User: The target is a STAS domain-containing protein from Geovibrionaceae.

Target sequence: MDIRAVDGRTIEITGNIKSLDDYDEIKNVSQSLVAKGADHITFNVLDSLSMVSSVIGYLIKLINVDNITIQVNVWDDRLYNLLDQLNLIELFNVHRK

Starting antibody Fv, with heavy (HC) and light (LC) chains each numbered sequentially: VH: QVQLVQSGAEVKKPGSSVKVSCKASGGTLSDDFISWVRQAPGQGLEWMGWILPLVGVTNYAQKFQGRVIITADESSNTAYMELNSLKSEDTAVYYCAKLDLGDGDDDDDDFVVGLDIWGQGTMVTVSS VL: DIVLTQTPLSLPVSLGDQASISCRSSQSLPESRSIKTLHWYLQKPGQSPKLLIYKASNRFSGVPDRFSGSGSGTDFTLKISRVEAEDLGVYFCSQLVPILRTTFGAGTKLELK

The predicted pose of the binder on its target:
Amino acid sequence: MDIRAVDGRTIEITGNIKSLDDYDEIKNVSQSLVAKGADHITFNVLDSLSMVSSVIGYLIKLINVDNITIQVNVWDDRLYNLLDQLNLIELFNVHRK
Amino acid sequence: QVQLVQSGAEVKKPGSSVKVSCKASGGTLSDDFISWVRQAPGQGLEWMGWILPLVGVTNYAQKFQGRVIITADESSNTAYMELNSLKSEDTAVYYCAKLDLGDGDDDDDDFVVGLDIWGQGTMVTVSS
Amino acid sequence: DIVLTQTPLSLPVSLGDQASISCRSSQSLPESRSIKTLHWYLQKPGQSPKLLIYKASNRFSGVPDRFSGSGSGTDFTLKISRVEAEDLGVYFCSQLVPILRTTFGAGTKLELK
Repeated sequence: MDIRAVDGRTIEITGNIKSLDDYDEIKNVSQSLVAKGADHITFNVLDSLSMVSSVIGYLIKLINVDNITIQVNVWDDRLYNLLDQLNLIELFNVHRK
Repeated sequence: QVQLVQSGAEVKKPGSSVKVSCKASGGTLSDDFISWVRQAPGQGLEWMGWILPLVGVTNYAQKFQGRVIITADESSNTAYMELNSLKSEDTAVYYCAKLDLGDGDDDDDDFVVGLDIWGQGTMVTVSS
Repeated sequence: DIVLTQTPLSLPVSLGDQASISCRSSQSLPESRSIKTLHWYLQKPGQSPKLLIYKASNRFSGVPDRFSGSGSGTDFTLKISRVEAEDLGVYFCSQLVPILRTTFGAGTKLELK
């Protein structure tokens, strides 16, 4: 998985979100934006088929504990269907692209 | 194959606290959502909350907000549920259970999103 | 809050009977989610609950084919074609609701006449 901040409120993710290292990278980039004053983060998830529990839990923490608004843009229908089955579409503000 | 083993039965006085442990074997708790569910004698199942141990994030049922504290210790592969200010109505069997989110593989339409592994339960009796 | 109403609360049977248990949700999720998040558990006497049916109609591993689940929207049914002694216990429906929370029905006790 590769990750970069595109600007002060947008993160781009390519490749599959599948490991604890991927969780650590997403956490570190997101925390960097929050430390610089972001109150919203848009995640552009271009390729991932899935999302591991640690990343799901981290996004819930961002929203409910850190009071960050998010949007998760998903390009792959398999990831959309996973988040839909978990009842996370509304919470994560998921948009199909 | 994961198994969940809980601490033994406890007898408590009203106003005290109880802390029940849930130890995993054959796998790790750290990246799984662990739920706590209780059952009063002759009654149904009541969901209390969950923890994701790796992140340390929790979610509690509104009824227990302010009285329940769910924690985990990754070094011992153990989750804990602490219930404070006990009342006689808190007399119940307390279960831990793993929430199976599946692996997200779309080749398997049998993706499961339920409590698939349960501990044996811990009886907590609150008597005045 | 979503409330699951099970009927009947007690279901006396003879071995070999058919049995039918109903679960009704007080509030509809979008239909695709209501099916995908509706599960059934069996708690045998003196045991922890065990997952029986997931996503309204899918038998969990090791569950005999005499068990079947159906339904959609707010109305779900568990059927047992021929009750055996090992089937006795309390059946709970549950629903996974937003932020990965779980709600349970009150249970249906399947017991001998």

Reply: All structures and binding effects here are computed, not measured.

User: Which direction does predicted affinity move with HC L54W + LC R33V + LC L100Y?

Reply: Sharply downward, so the starting design remains the incumbent. Originally, HC Leu54 rests against target Tyr23, LC Leu100 meets target Leu86, and LC Arg33 forms salt bridges with target Asp84 and Glu90. Valine cannot pair charges, and the larger rings may crowd their neighbours, but the variant has no reliable pose to check.

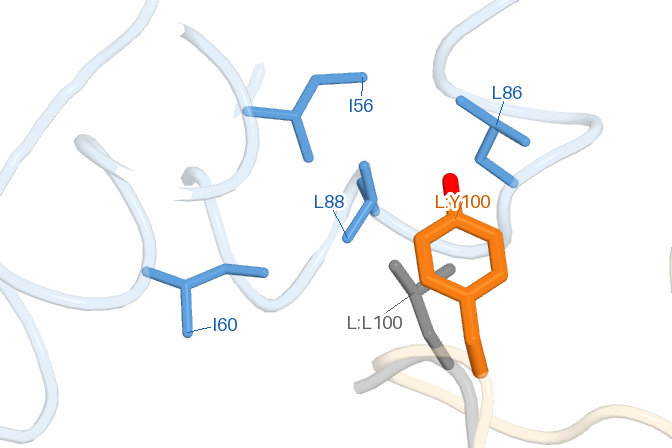
LC L100Y near target Ile56, Ile60, Leu86 and Leu88, with the old side chain gray, the new one orange and target residues blue. Each close-up shows one of several predicted models, with close polar atoms joined by dashes; the description keeps to bonds found in a majority of the models.

User: Would swapping the incumbent for LC R33P + LC K36E + LC V97F improve predicted binding?

Reply: No, a major setback, with no trustworthy placement. LC Lys36 normally lies against target Gln85, while LC Val97 grazes target Asn87. Removing arginine and turning lysine into glutamate plausibly leaves this loop repelling the target's acidic patch.

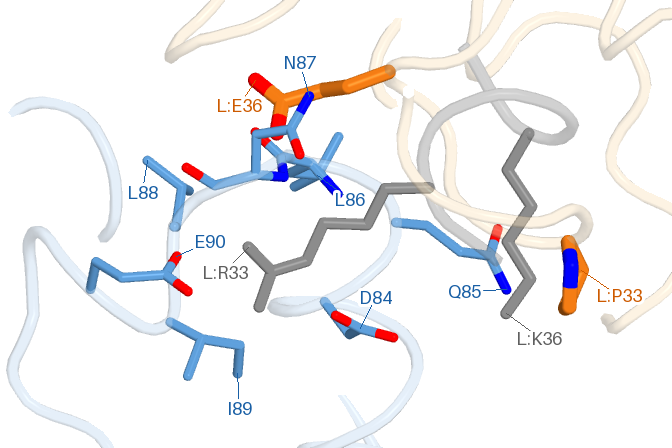
LC R33P + LC K36E, overlaid on the earlier pose, beside target Asp84, Gln85 and Glu90.

User: Would HC F33M + LC T37V + LC I99R be predicted to bind weaker or stronger?

Reply: Much weaker, and the pose is uncertain. In the incumbent, HC Phe33 covers target Ser53 and Ile56, LC Thr37 skims target Gln85 and Asn87, and LC Ile99 sits against target Ile60 and Leu91. Losing the ring or putting charge on that greasy surface could each hurt.

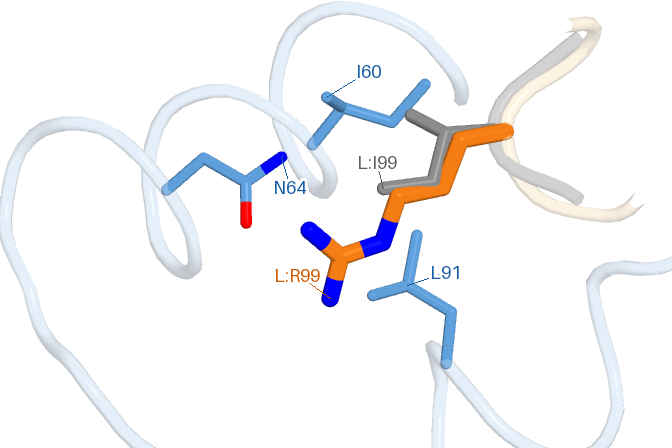
LC I99R, overlaid on the earlier pose, near target Ile60, Asn64 and Leu91.

User: Would HC D31K + HC D103N + HC F111W be expected to raise or lower binding?

Reply: Neither; it likely stays unchanged, and the incumbent stands. HC Lys31 reaches target Leu20, while HC Asn103, like the aspartate before it, is only loosely engaged. HC Trp111 keeps target Leu82 but trades Gln85 for Ser50, suggesting that extra bulk merely shifts the contact.

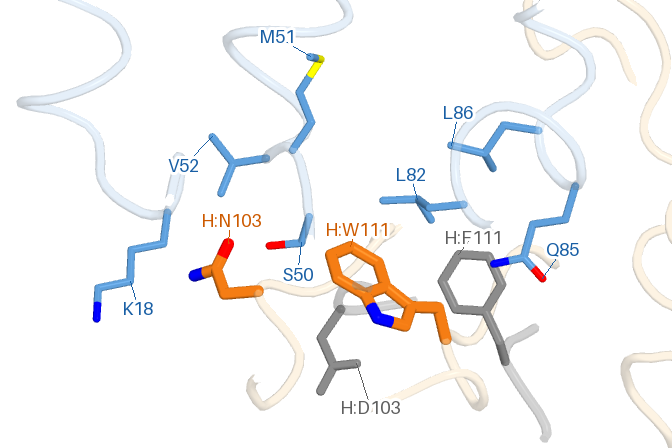
HC F111W + HC D103N near target Lys18, Ser50, Val52, Leu82 and Gln85.

User: What happens to predicted binding with HC V57I + LC S32A + LC R33K?

Reply: It likely stays put, so nothing is adopted. HC Ile57 adds target Ile60 to the valine's contacts with Gly57 and Lys61. LC Ala32 gives up a faint touch on target Asp84. LC Lys33 keeps the salt bridge to Asp84 but loses target Glu90 and Ile89. Gains and losses may cancel.

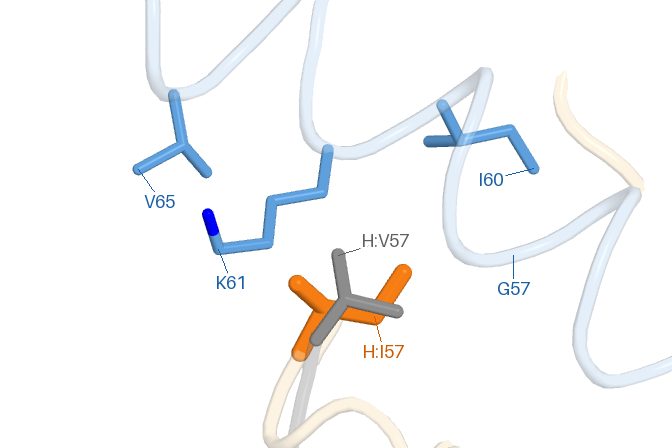
HC V57I beside target Gly57, Ile60 and Lys61.

User: Is HC L52F + LC L100S expected to be a poorer binder than the incumbent?

Reply: Yes, it is predicted to be far poorer, without a dependable pose. HC Leu52 normally lies against target Ser54 and Gly57, and LC Leu100 against target Leu86. A small polar serine could leave that hydrophobic spot unfilled, though this step cannot separate the mutations.

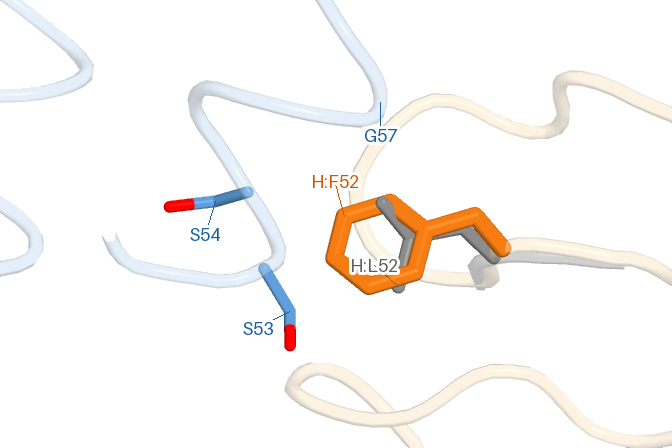
HC L52F, overlaid on the earlier pose, near target Ser53, Ser54 and Gly57.

User: Which way does predicted affinity go with HC L54M + HC N59Q + LC L96S?

Reply: Steeply downward. HC Met54 keeps target Tyr23 and adds Leu20, and HC Gln59 brushes target Asn64 as the asparagine does. The visible loss is LC Leu96's backbone hydrogen bond to target Asn87. Serine has the same backbone, so the leucine side chain may help position the loop.

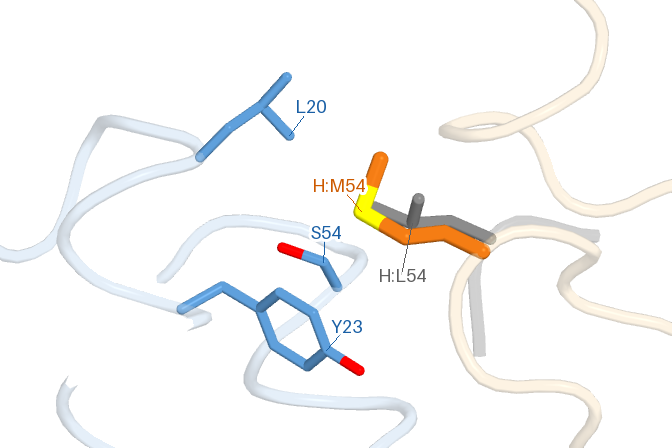
HC L54M near target Leu20, Tyr23 and Ser54.

User: Would replacing the incumbent with LC L29F + LC I99R improve modelled binding?

Reply: No, a setback. LC Phe29 meets target Asn87 more fully than leucine does. LC Arg99 keeps target Leu91 and hydrogen-bonds to Asn64, but leaves Ile60, while HC Val55 loses target Lys61. The new polar bond may not repay the lost hydrophobic packing.

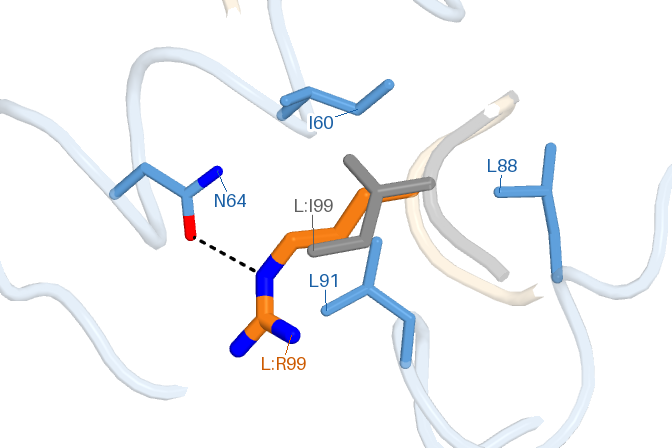
LC I99R among target Ile60, Asn64, Leu88 and Leu91.

User: Would HC V113S + LC I99V be expected to bind weaker or stronger?

Reply: Stronger, by prediction, and this becomes the incumbent. LC Val99 retains the isoleucine's contacts with target Ile60 and Leu91, while HC Ser113 only grazes target Leu86, which the valine presses against. Smaller side chains might ease the fit, but the contacts do not explain the gain.

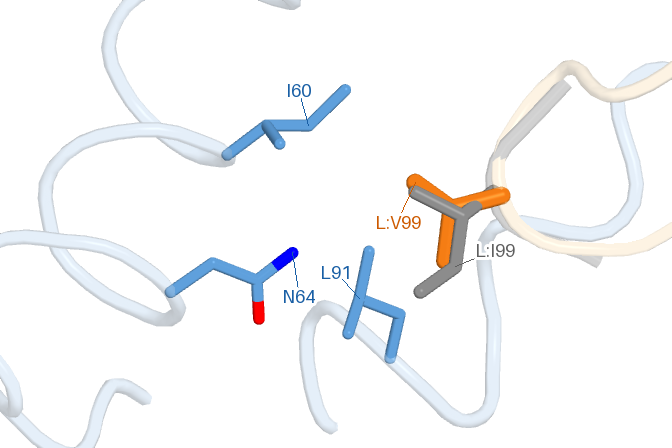
LC I99V beside target Ile60, Asn64 and Leu91.

User: Relative to this incumbent, would HC D106G + LC R33L be expected to raise or lower binding?

Reply: Lower it, most likely. HC Asp106 has no lasting contact in this incumbent, whereas the glycine's backbone hydrogen-bonds to target Arg78 and Gln85. LC Leu33 lies against target Asn87 but forfeits the salt bridges to Asp84 and Glu90. That loss may dominate, even though LC Lys36 now pairs with Asp84.

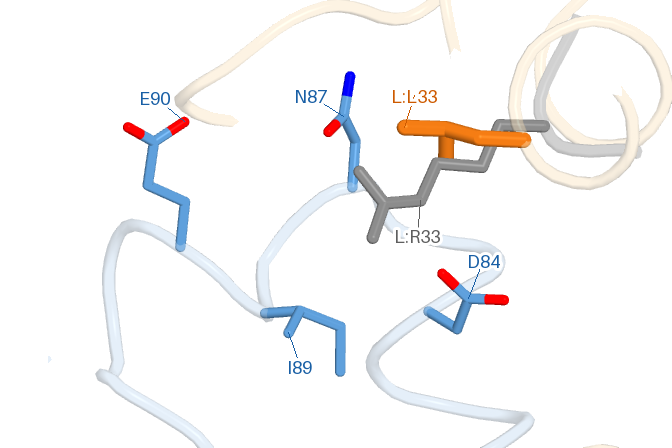
LC R33L near target Asp84, Asn87, Ile89 and Glu90.

User: What happens to computed binding with HC F33E + LC L100Y?

Reply: It likely falls a long way, and no convincing pose emerges. Here the incumbent's HC Phe33 contacts target Ser53, and LC Leu100 contacts target Leu88. Glutamate brings charge near a largely nonpolar helix face, and tyrosine may be too bulky. Either could be responsible.

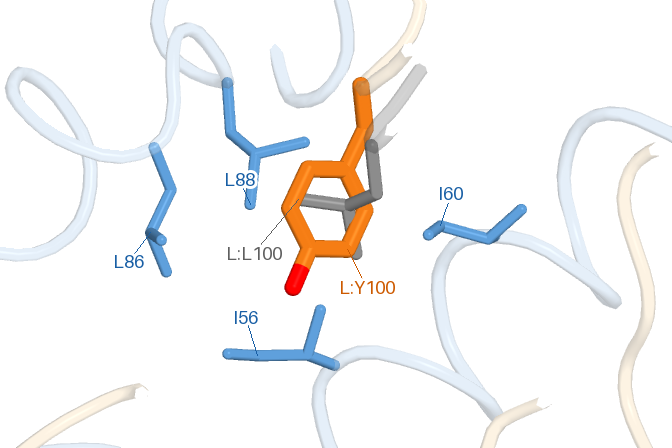
LC L100Y near target Ile56, Ile60, Leu86 and Leu88.

User: Is HC L101Y + HC F111G predicted to be a poorer binder?

Reply: Yes, it comes out poorer in the predictions. HC Tyr101 keeps the leucine's contact with target Leu86, spreads over Met51, Val52, Ser53 and Ile56, and hydrogen-bonds to the Met51 backbone. HC Gly111, however, abandons target Leu82 and scarcely reaches Gln85. Losing that ring may outweigh the gains, or tyrosine may itself fit poorly.

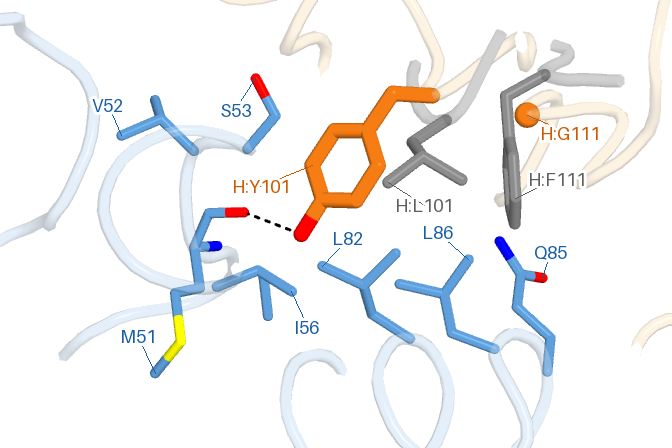
HC L101Y + HC F111G near target Met51, Ile56, Leu82, Gln85 and Leu86.

User: Which direction does predicted affinity take with HC L52Y + HC G104W + LC K55T?

Reply: Downward. HC Tyr52 gains a hydrogen bond to the target Ser54 backbone but leaves Gly57. HC Trp104 rests on target Lys18 and Ser50, where glycine offers little. LC Thr55 loses the lysine's hydrogen bond to target Gln85, probably for lack of reach. The added aromatic contacts apparently do not compensate.

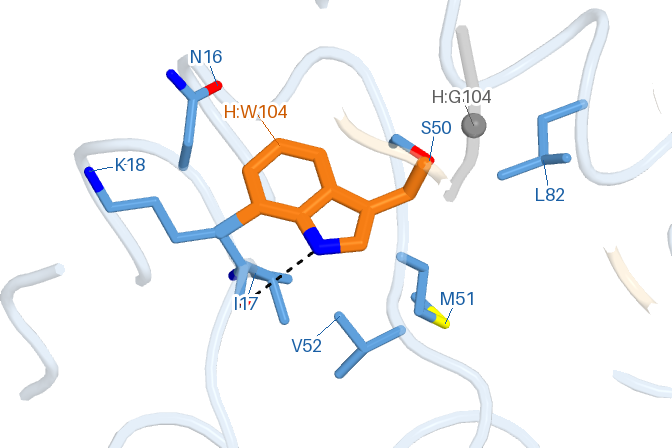
HC G104W near target Lys18, Ser50 and Val52.

User: Would swapping the incumbent for HC L101M + HC G104P + HC D107Y improve predicted binding?

Reply: Yes, an improvement, and the mutations carry forward together. HC Met101 keeps target Leu86 and adds Ile56. HC Pro104 nestles against target Lys18 and Val52, with a backbone hydrogen bond to Ser50. HC Tyr107, replacing an unengaged aspartate, lies on target Asn16 and Leu49 and hydrogen-bonds to Asn16. HC Asp105 also gains a salt bridge to Lys18. Proline may stiffen this third heavy-chain loop into a useful shape, though no mutation earns the credit alone.

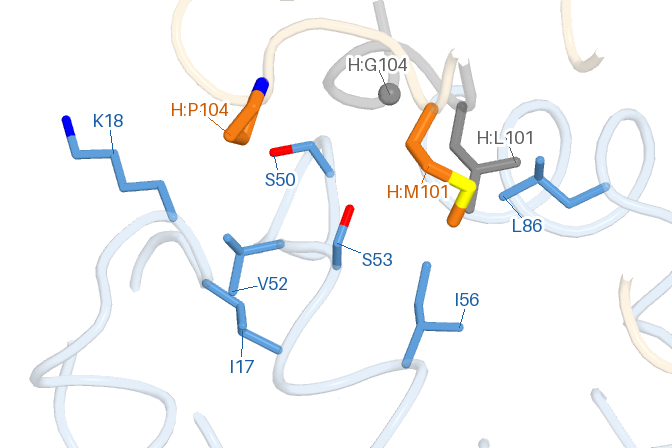
HC G104P + HC L101M near target Lys18, Ser50, Val52, Ile56 and Leu86, with the old binder overlaid on the new pose.

User: Would HC V55L + LC L38F + LC P98Q be expected to bind weaker or stronger?

Reply: Probably neither, so the incumbent stays. HC Leu55 keeps target Tyr23 and Ser54 but exchanges Gly57 and Lys61 for Tyr58. LC Gln98 meets target Asn87 more lightly than proline does, and LC position 38 has no stable contact either way. The interface seems to absorb these shifts.

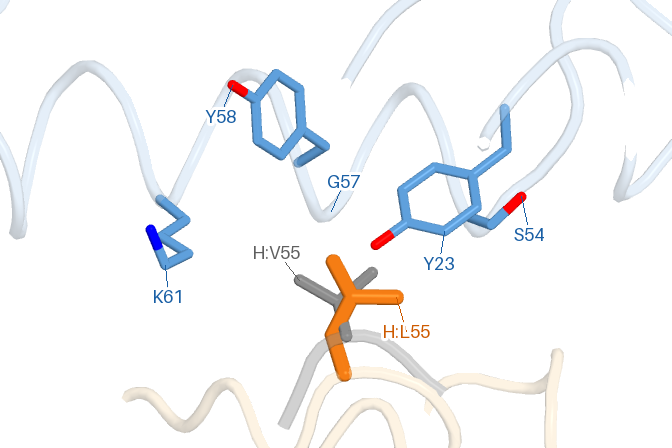
HC V55L among target Tyr23, Ser54, Gly57, Tyr58 and Lys61.

User: Would HC W50I + HC S113Q + LC R33H be predicted to raise or lower binding?

Reply: Lower it greatly, most likely. HC Ile50 loses the tryptophan's contact with target Ile60, HC Phe33 slips off target Gly57 and Ile60, and HC Gln113 loses the serine's light contacts. LC His33, shorter and mostly neutral, touches target Asp84 without arginine's salt bridges. Both the hydrophobic and charged patches appear to suffer.

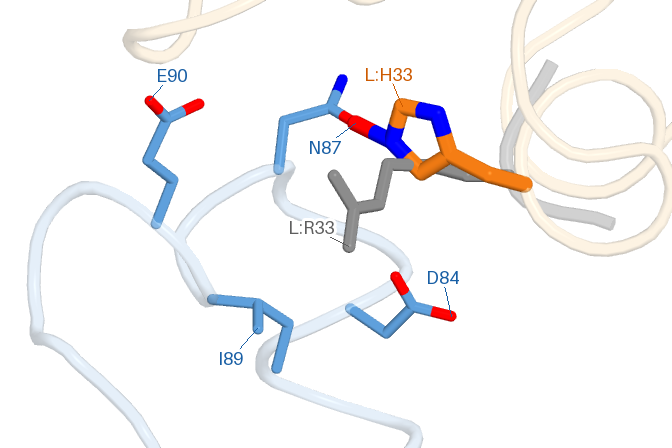
LC R33H near target Asp84, Asn87, Ile89 and Glu90.

User: What happens to modelled binding with HC M101W + LC R33K + LC L96M?

Reply: It likely drops sharply. HC Trp101 adds target Val52 and Ser53, but HC Phe33 loses target Gly57 and Ile60. LC Lys33 keeps target Asp84 while losing Glu90. LC Met96 retains the backbone bond to target Asn87 but leaves Leu86. Since LC R33K is tolerated in an earlier combination, suspicion leans toward tryptophan's bulk or the loss of LC Leu96.

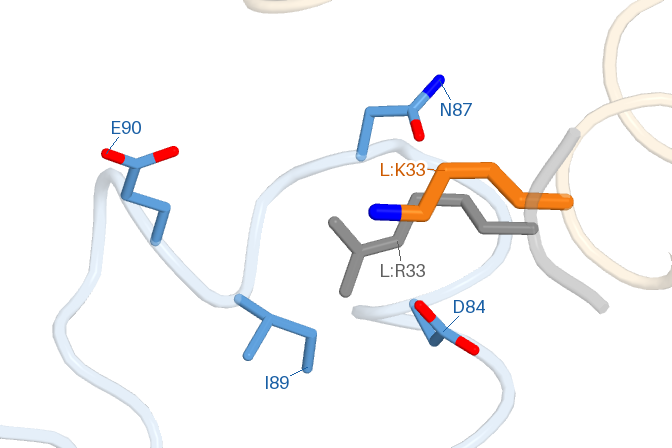
LC R33K near target Asp84, Asn87, Ile89 and Glu90.

User: Is HC L52F + HC V55L expected to be a poorer binder than the incumbent?

Reply: No, it is predicted to be equivalent, and is not adopted. HC Phe52 keeps target Ser54 and Gly57 and adds Ser53, while HC Leu55 trades Ser54 and Gly57 for target Tyr58. This tolerance points toward LC L100S as the trouble in the earlier pairing with HC L52F, although the background differs.

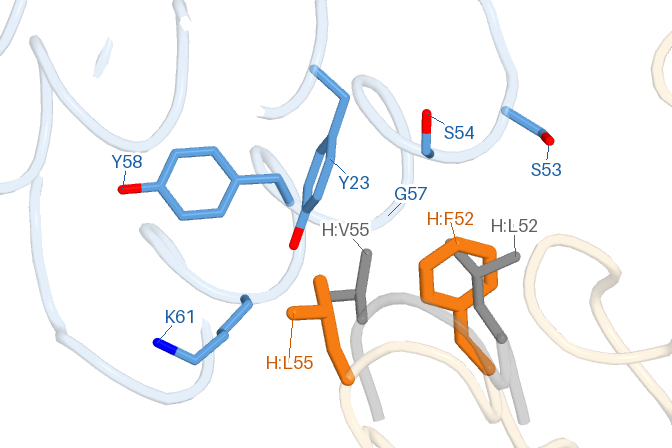
HC V55L + HC L52F near target Tyr23, Ser53, Ser54, Gly57, Tyr58 and Lys61.

User: Which design is best overall?

Reply: The incumbent, carrying HC L101M + HC G104P + HC D107Y + HC V113S + LC I99V. It has a confidently modelled interface and is predicted to bind far better than the start.

Its sequence: VH: QVQLVQSGAEVKKPGSSVKVSCKASGGTLSDDFISWVRQAPGQGLEWMGWILPLVGVTNYAQKFQGRVIITADESSNTAYMELNSLKSEDTAVYYCAKLDMGDPDDYDDDFVSGLDIWGQGTMVTVSS VL: DIVLTQTPLSLPVSLGDQASISCRSSQSLPESRSIKTLHWYLQKPGQSPKLLIYKASNRFSGVPDRFSGSGSGTDFTLKISRVEAEDLGVYFCSQLVPVLRTTFGAGTKLELK

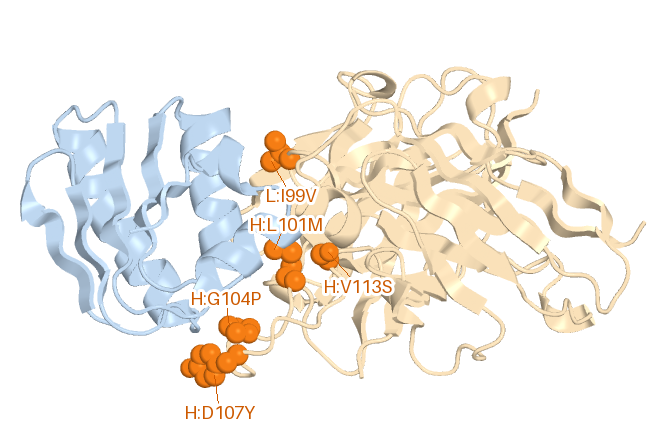
The whole final complex, with the target pale blue, the binder pale orange and side chains that differ from the start as orange spheres.

User: What does this target want from a binder?

Reply: The predictions favor hydrophobic cover over target Ile56, Gly57, Ile60, Leu86, Leu88 and Leu91. That comes from aromatic HC Phe33 and Trp50, flexible HC Met101, and aliphatic LC Leu96, Val99 and Leu100, with the HC Phe111 ring extending to target Leu82.

At the polar rim, they favor long, positive side chains: LC Arg33 for target Asp84 and Glu90, and LC Lys36 and Lys55 around Asp84 and Gln85. The target loops around Lys18 and Ser50 suit HC Pro104, acidic Asp105 and aromatic Tyr107. HC positions 52, 55 and 57 tolerate modest hydrophobic substitutions without predicted gain.

The predictions argue against putting charge on the hydrophobic face, removing the positive charge at LC 33, replacing LC Leu96 or Leu100, stripping away interface rings, or placing large aromatics at HC 101. Because every step combines mutations, these single-position preferences remain inferences.